# Antibody Fv mutations against a Spartinivicinus STAS domain

The target was a STAS domain-containing protein from Spartinivicinus.

Target sequence: MEAAGSHSGEVDVMTIMTTVTNDEVIIHLGKTFKSCDVAAFVEAYCKHSSSKRLIINLEKTEYISSSALGLFINLKNHLSGGPLRFINGSDFIKKLFSPTGLDERYFIEYAASA

Starting Fv (heavy chain H: and light chain L:, each numbered sequentially): VH: QVQLVQSGAEVKKPGSSVKVSCKASGYTFGYYAMHWVRQAPGQGLEWIGYIISAYGVIEYNQNFKDKATITADESTNTAYMELSSLRSEDTAFYFCARNGSSLRYWGQGTTVTVSS VL: DIQLTQSPSSLSASVGDRVTMSCKSSQSLQNSANGLNALAWYQQKPGKAPKLLIYWANKLNSGVPSRFSGSGSGTDFTLTISSLQPEDIATYYCHQQRQGSTFGGGTKLEIK

Predicted complex (target, then binder):
Amino acid sequence: MEAAGSHSGEVDVMTIMTTVTNDEVIIHLGKTFKSCDVAAFVEAYCKHSSSKRLIINLEKTEYISSSALGLFINLKNHLSGGPLRFINGSDFIKKLFSPTGLDERYFIEYAASA
Amino acid sequence: QVQLVQSGAEVKKPGSSVKVSCKASGYTFGYYAMHWVRQAPGQGLEWIGYIISAYGVIEYNQNFKDKATITADESTNTAYMELSSLRSEDTAFYFCARNGSSLRYWGQGTTVTVSS
Amino acid sequence: DIQLTQSPSSLSASVGDRVTMSCKSSQSLQNSANGLNALAWYQQKPGKAPKLLIYWANKLNSGVPSRFSGSGSGTDFTLTISSLQPEDIATYYCHQQRQGSTFGGGTKLEIK
Repeated sequence: MEAAGSHSGEVDVMTIMTTVTNDEVIIHLGKTFKSCDVAAFVEAYCKHSSSKRLIINLEKTEYISSSALGLFINLKNHLSGGPLRFINGSDFIKKLFSPTGLDERYFIEYAASA
Repeated sequence: QVQLVQSGAEVKKPGSSVKVSCKASGYTFGYYAMHWVRQAPGQGLEWIGYIISAYGVIEYNQNFKDKATITADESTNTAYMELSSLRSEDTAFYFCARNGSSLRYWGQGTTVTVSS
Repeated sequence: DIQLTQSPSSLSASVGDRVTMSCKSSQSLQNSANGLNALAWYQQKPGKAPKLLIYWANKLNSGVPSRFSGSGSGTDFTLTISSLQPEDIATYYCHQQRQGSTFGGGTKLEIK
């Protein structure tokens, strides 16, 4: 049954999915990552040993807010499991990182082109 | 067109301070790193630091941490670099440069002369 | 900290010559995650701001003549001018952004 106008009953709460191995914690971000998602990210990250490598999967991600980028830059300074790595960055992510020069400094892997 | 227009030449006495401005146009100001680079007369280029103002990120060359203060005003699209406790060896050209796959756009330079 | 050593510090050549100059880094400039070499080359003429020639070690900037090329990876990089022109008189700087930012000491190019 279709409805006219906007629905008030759907809040798309982002569940932060993780994949954990012996050496790595992979945190899978959704389509957007904003300041409201920071608490869920911190909780997902803090469940696991700081000696594991932190990998942020950007496969679905098309937007990261400025406060979230600040979080990632600051987080780099507190990791003991090796450098922070971003994987599967799309062209949206390439346009986000390139103006800052962060793709020269950080381990940012982009998705292969089709 | 991306343009970076810097403030005019400054002549200062030792011990004073100077604030150089870099007004940007032609792009979304706060999302690009803005660098400051100096060049003493007849010498090479020396990196001072950068700011990414929309992200609240500032990084300095450690040699300039106690010398330079980099700020930005997003409402006027202007980056600033202030040098404190000026000495004769601070006499140089000072450039702003915007990142975008390396330092792609440069201001015209500002001469700062420190003399008694 | 990453140091960049350019050689030679000055170089004299004739119009039409093939010119090469070197930039050596104390640490690898290659980002293993994306393959980027965080190394650029700039041309600076007296009284002017530097002009970007080459980015990511070997990518020619828009509007730069095709006689300019960059090569190398990791720690050893080369700028080449395939056929020197009179307007190429300048000082050339390499620049890294892998860790902070560093410029090389420059290579001053003159015409014989």

Every structure and binding outcome here came from computation rather than experiment.

## 1. H:Asn99His

With H:Asn99His in place, the target was predicted to be engaged better than by the starting design, the first reference. In CDR-H3, the asparagine had hydrogen-bonded to the backbone of target Pro99. Histidine instead packed against target Pro99, Thr100 and Gly101, where a helix gives way to a short turn. Its flat ring probably covered this surface more fully. This design became the reference.

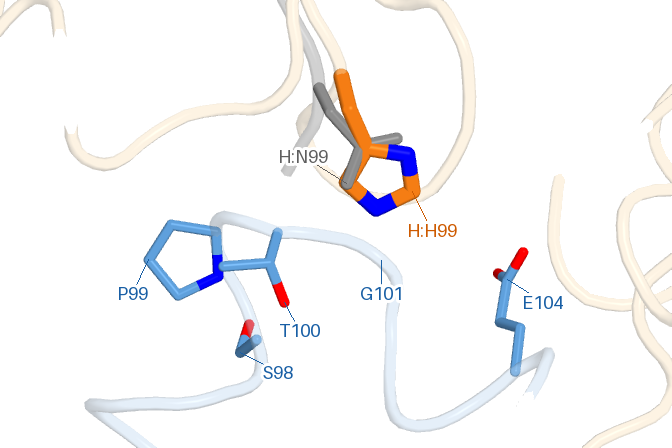
H:Asn99His near target Pro99, Thr100 and Gly101, with the old side chain gray, the new one orange and target residues blue. Here and below, any dashes link polar atoms that lie close in one sampled model; the text goes by what most predictions agree on, which may be fewer bonds.

## 2. L:Ala33Asp

The computed verdict on L:Ala33Asp was greatly reduced binding. This CDR-L1 alanine had rested against the target loop formed by Phe107, Ile108 and Glu109, and the mutant had no reliable pose. A carboxylate would plausibly be unwelcome beside hydrophobic residues and another acid. Alanine stayed.

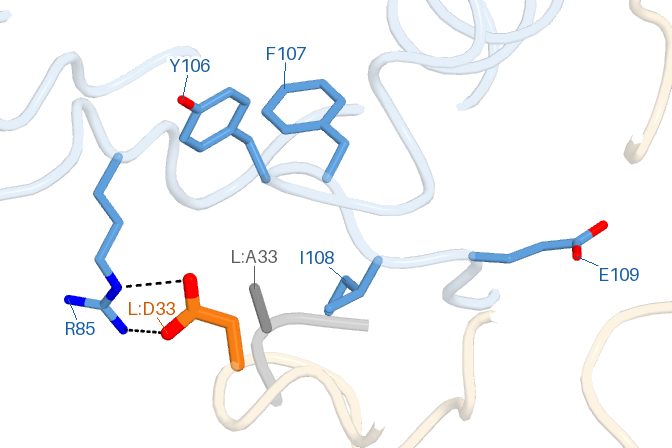
L:Ala33Asp beside target Phe107, Ile108 and Glu109.

## 3. L:Arg98Val

As for L:Arg98Val, the binder ended up binding worse in the prediction. The CDR-L3 arginine had hydrogen-bonded to the backbone of target Arg105. Valine's short, nonpolar side chain cannot make that bond, which may explain the decline, although the mutant's placement was too uncertain to tell. Arginine was retained.

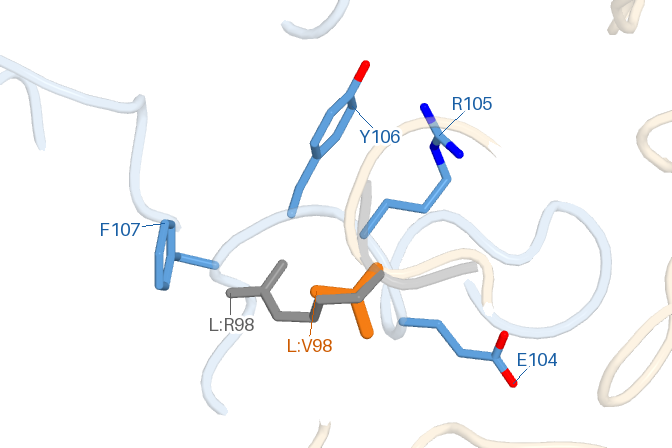
L:Arg98Val laid onto the reference pose, near target Glu104, Arg105 and Tyr106.

## 4. L:Arg98Gly

L:Arg98Gly was predicted to be strongly unfavorable for binding the target. No dependable pose emerged. Glycine removes the side chain that had reached the target Arg105 backbone, and its flexibility may also have loosened CDR-L3. The reference was unchanged.

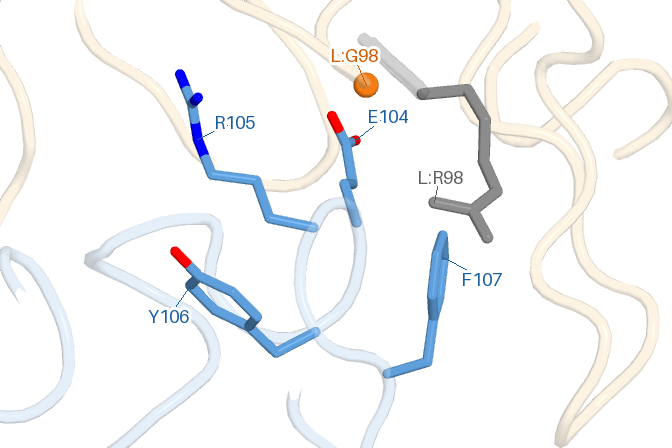
L:Arg98Gly near target Glu104, Arg105 and Tyr106.

## 5. L:Gln97Asn

L:Gln97Asn was likely an improvement in predicted binding. The CDR-L3 glutamine had hydrogen-bonded to target Glu104, whereas asparagine bonded to both Glu104 and its helical neighbor Arg105. An amide can donate and accept hydrogen bonds, and shortening the side chain by one carbon apparently positioned it to serve both opposite charges. The mutation was carried forward.

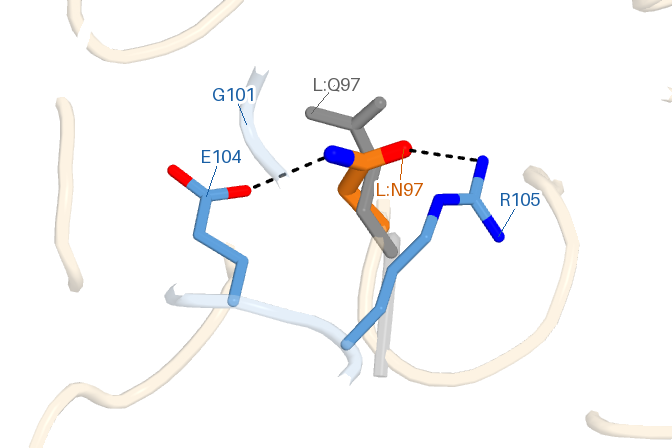
L:Gln97Asn with target Gly101, Glu104 and Arg105.

## 6. L:Ser32Trp

The binder bearing L:Ser32Trp was predicted to engage the target less tightly than the reference did. The CDR-L1 serine had only grazed target Phe107. Tryptophan packed against it, but contacts shifted elsewhere. H:Tyr50 gained a hydrogen bond to target Arg105, while H:His99 packed on target Glu104 and the H:Ser102 backbone bonded to it.

Meanwhile, H:Ile52 lost its packing on target Leu102, H:His99 left target Thr100, and L:Asn31 lost its bond to the target Asp103 backbone. Accommodating the large ring seemed to cost more than it returned, and serine stayed.

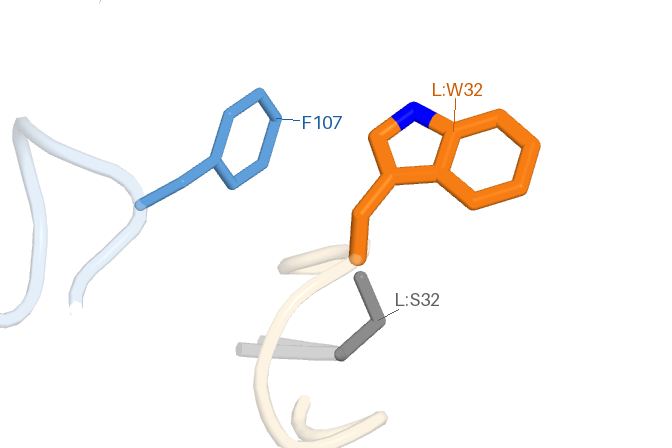
L:Ser32Trp beside target Phe107.

## 7. L:Arg98Tyr

With L:Arg98Tyr in place, the target was predicted to be engaged far worse than by the reference. The mutant could not be placed with confidence. Tyrosine has a hydrogen-bonding tip, but on a rigid, uncharged ring. Together with valine and glycine, it suggested that arginine's flexible reach to the target Arg105 backbone, and perhaps its charge, mattered. Arginine remained.

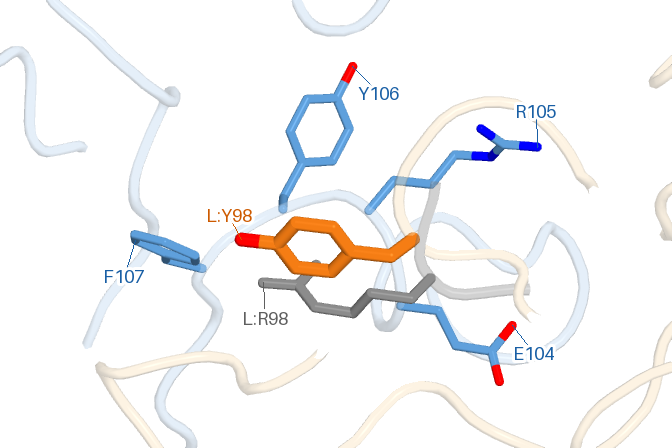
L:Arg98Tyr near target Arg105, Tyr106 and Phe107.

## 8. H:Tyr32Trp

The modelled verdict on H:Tyr32Trp was sharply reduced binding. The CDR-H1 tyrosine had packed against target Pro99, a common pairing of an aromatic face with a proline ring. Tryptophan is also aromatic but may have been too bulky, though no trustworthy pose was available to show this. Tyrosine was kept.

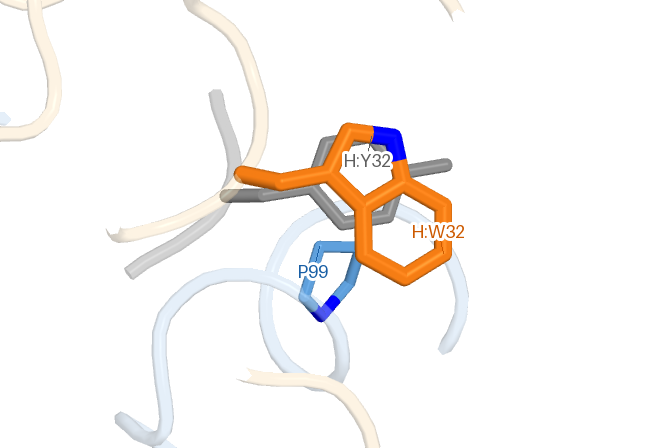
H:Tyr32Trp beside target Pro99.

## 9. H:Tyr55Gln

As for H:Tyr55Gln, the binder ended up with much weaker predicted binding. In CDR-H2, the tyrosine had packed against target Ser66 and Leu69 on one helix and Thr100 on another. Glutamine gave no convincing pose. A slender, polar side chain was probably a poor substitute for a broad ring between these helices, and the mutation was dropped.

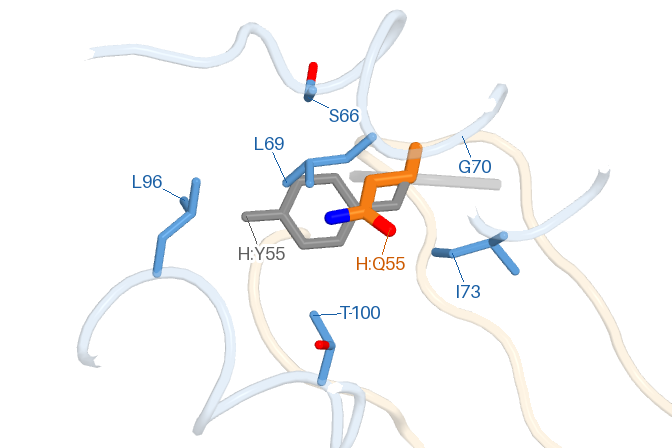
H:Tyr55Gln among target Ser66, Leu69 and Thr100.

## 10. L:Ala38Pro

L:Ala38Pro had essentially no predicted effect on binding to the target. At this CDR-L1 position, alanine and proline both packed against target Glu104. Either compact, nonpolar residue apparently sufficed, despite proline's constraint on the backbone. The reference kept alanine.

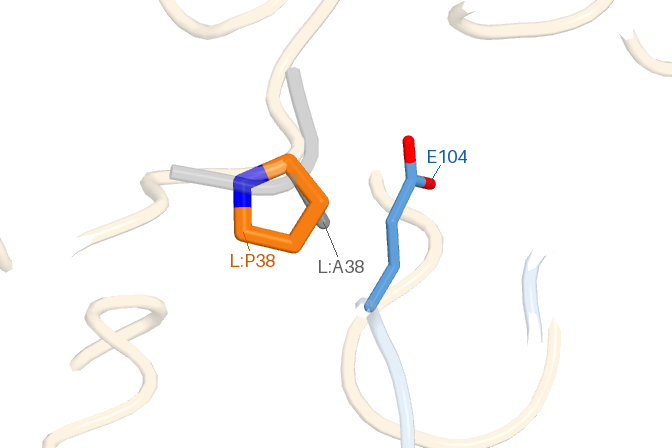
L:Ala38Pro beside target Glu104.

## 11. H:Tyr31Lys

H:Tyr31Lys was likely an improvement, according to the prediction. Both the old tyrosine and the new lysine in CDR-H1 only brushed target Ser66, Pro99 and Thr100, so the contacts did not explain the gain. A flexible, charged side chain may simply have suited the edge of the interface. This design became the reference.

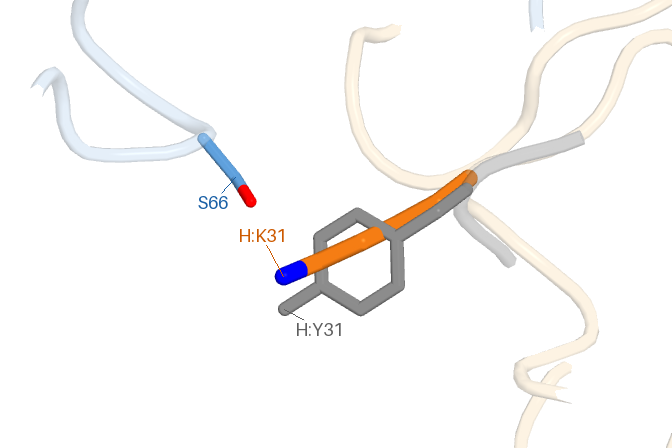
H:Tyr31Lys near target Ser66.

## 12. L:Ser32Trp with H:Lys31 present

The binder bearing L:Ser32Trp was again expected to engage the target less tightly than the reference did. Where serine had skimmed target Phe107, tryptophan now packed against both Phe107 and Arg85. The distant changes from design 6 recurred, with contacts gained at target Glu104 and Arg105 and lost at Thr100, Leu102 and Asp103. Broader local packing apparently could not offset that rearrangement, so serine stayed.

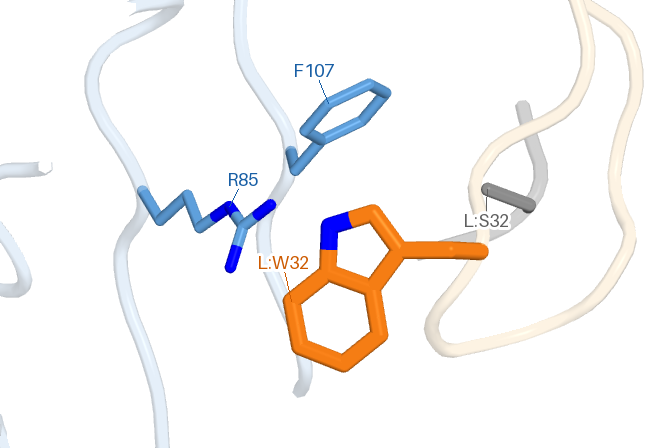
L:Ser32Trp with target Arg85 and Phe107.

## 13. L:Asn97Asp

With L:Asn97Asp in place, the target was modelled as far more weakly engaged than by the reference, and the pose was unreliable. Asparagine had hydrogen-bonded to target Glu104 and Arg105. Aspartate has nearly the same shape but trades the amide's donor group for a negative charge. Repulsion from Glu104 probably outweighed any attraction to Arg105. Asparagine was retained.

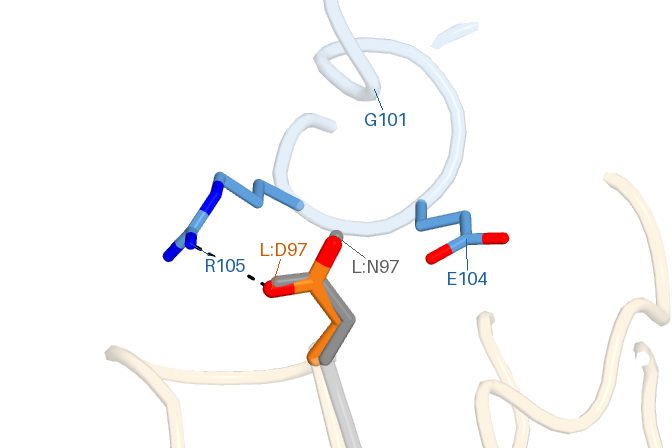
L:Asn97Asp near target Glu104 and Arg105.

## 14. H:Lys31Phe

The predicted verdict on H:Lys31Phe was reduced binding. Lysine had lightly touched target Ser66, Pro99 and Thr100, and phenylalanine grazed only Pro99 and Thr100. Such faint contacts explained little. Still, lysine had now outperformed both tyrosine and phenylalanine, suggesting that a ring offered no benefit at this rim position. Lysine stayed.

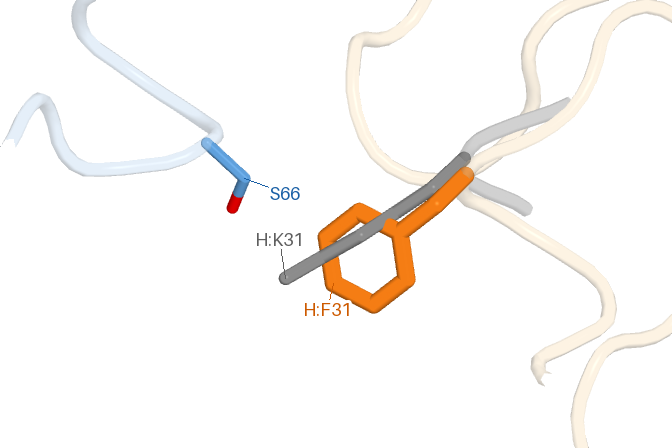
H:Lys31Phe near target Ser66.

## 15. H:Tyr55Glu

As for H:Tyr55Glu, the binder ended up binding far worse in the computation, with no credible pose. Like glutamine, glutamate removed the ring that had packed on target Ser66, Leu69 and Thr100. It would also put a charge beside Leu69. Since the neutral amide had fared badly too, lost hydrophobic packing was the likelier shared cause. The reference stood.

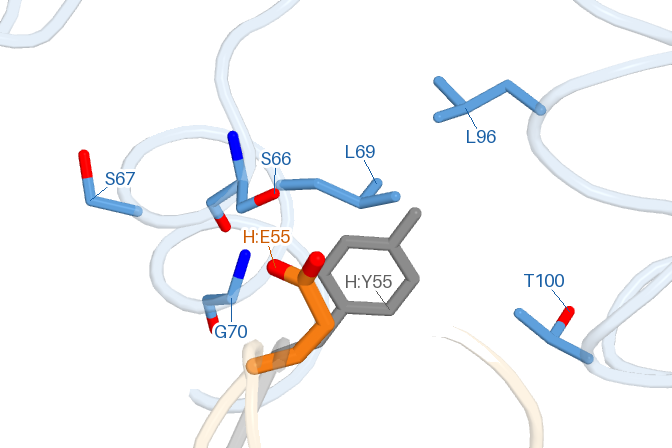
H:Tyr55Glu laid onto the reference pose, among target Ser66, Leu69 and Thr100.

## 16. H:His99Gln

H:His99Gln was computed to be unfavorable for binding the target. In the reference, histidine packed against target Thr100 and Gly101, while glutamine kept only the Gly101 contact. Histidine had thus done better than both asparagine and glutamine, consistent with a ring covering this turn better than an amide. It was retained.

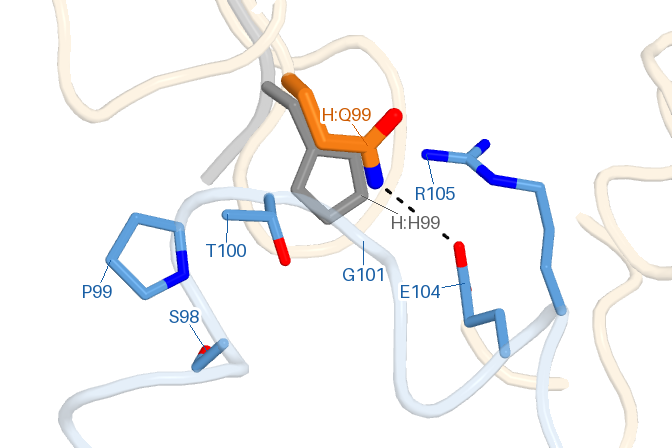
H:His99Gln near target Thr100 and Gly101.

## 17. H:Tyr55Trp

H:Tyr55Trp was likely an improvement in modelled binding. Tryptophan preserved tyrosine's contacts with target Ser66, Leu69 and Thr100 and extended them to Gly70, Ile73, Leu96, Phe97 and Leu102. Nearby, H:Val57 gained packing against target Gly70. The larger ring appeared to fill a mostly hydrophobic pocket between the helices, which also fitted the poor results with glutamine and glutamate. The mutation was kept.

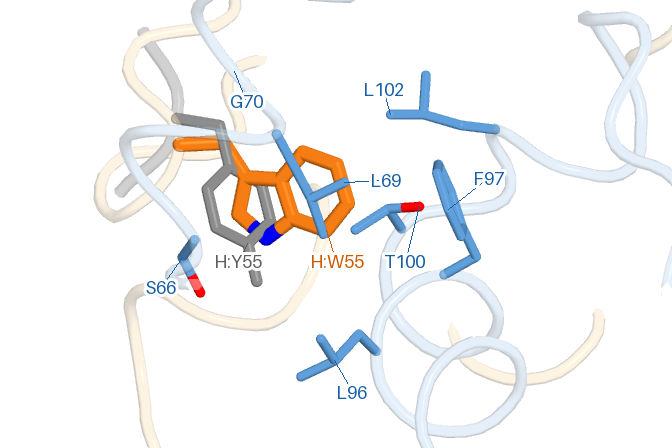
H:Tyr55Trp among target Ser66, Leu69, Gly70, Leu96, Phe97, Thr100 and Leu102.

## The resulting Fv

Design 17 was the best overall, combining H:Tyr31Lys + H:Tyr55Trp + H:Asn99His + L:Gln97Asn. It was predicted to bind far better than the starting design, and its interface was modelled with confidence.

Final sequence: VH: QVQLVQSGAEVKKPGSSVKVSCKASGYTFGKYAMHWVRQAPGQGLEWIGYIISAWGVIEYNQNFKDKATITADESTNTAYMELSSLRSEDTAFYFCARHGSSLRYWGQGTTVTVSS VL: DIQLTQSPSSLSASVGDRVTMSCKSSQSLQNSANGLNALAWYQQKPGKAPKLLIYWANKLNSGVPSRFSGSGSGTDFTLTISSLQPEDIATYYCHQNRQGSTFGGGTKLEIK

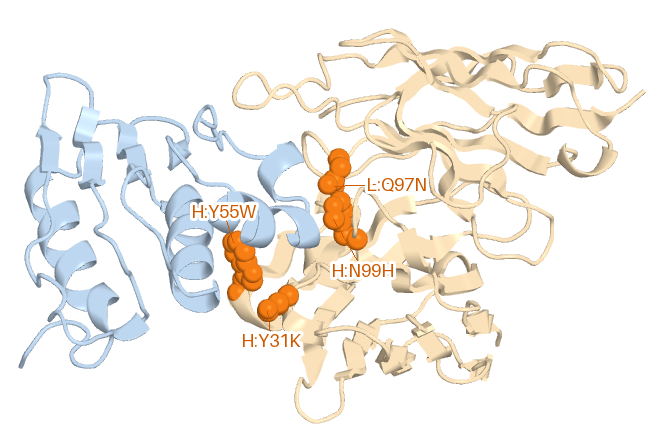
The final complex, with the target pale blue, the binder pale orange and side chains that differ from the start as orange spheres.

## What the predictions favored

On the heavy chain, the predictions favored rings matched to the available space. Tryptophan suited H:55, in the pocket lined by target Leu69, Ile73, Leu96, Phe97 and Leu102. Tyrosine suited H:32 against target Pro99, and histidine suited H:99 over target Thr100 and Gly101. At the rim, H:31 did best with lysine, for reasons that remained unclear.

On the light chain, they favored well-placed hydrogen bonds: a short, neutral amide at L:97 for target Glu104 and Arg105, and arginine at L:98 for the Arg105 backbone. Small residues suited L:32 and L:33 beside the target's Phe107 loop, while L:38 accepted alanine or proline. The final model also included bonds from L:Asn31 and L:Asn34 to the target backbone, a bond from L:Trp56 to target Glu104, and a salt bridge from H:Glu59 to target Arg105, none of them tested by mutation.

The predictions argued against acids at L:33, L:97 and H:55, against amides at H:55 and H:99, and against replacing L:Arg98. They also disfavored tryptophan at H:32 and L:32, so added bulk seemed to help only where the target had room for it.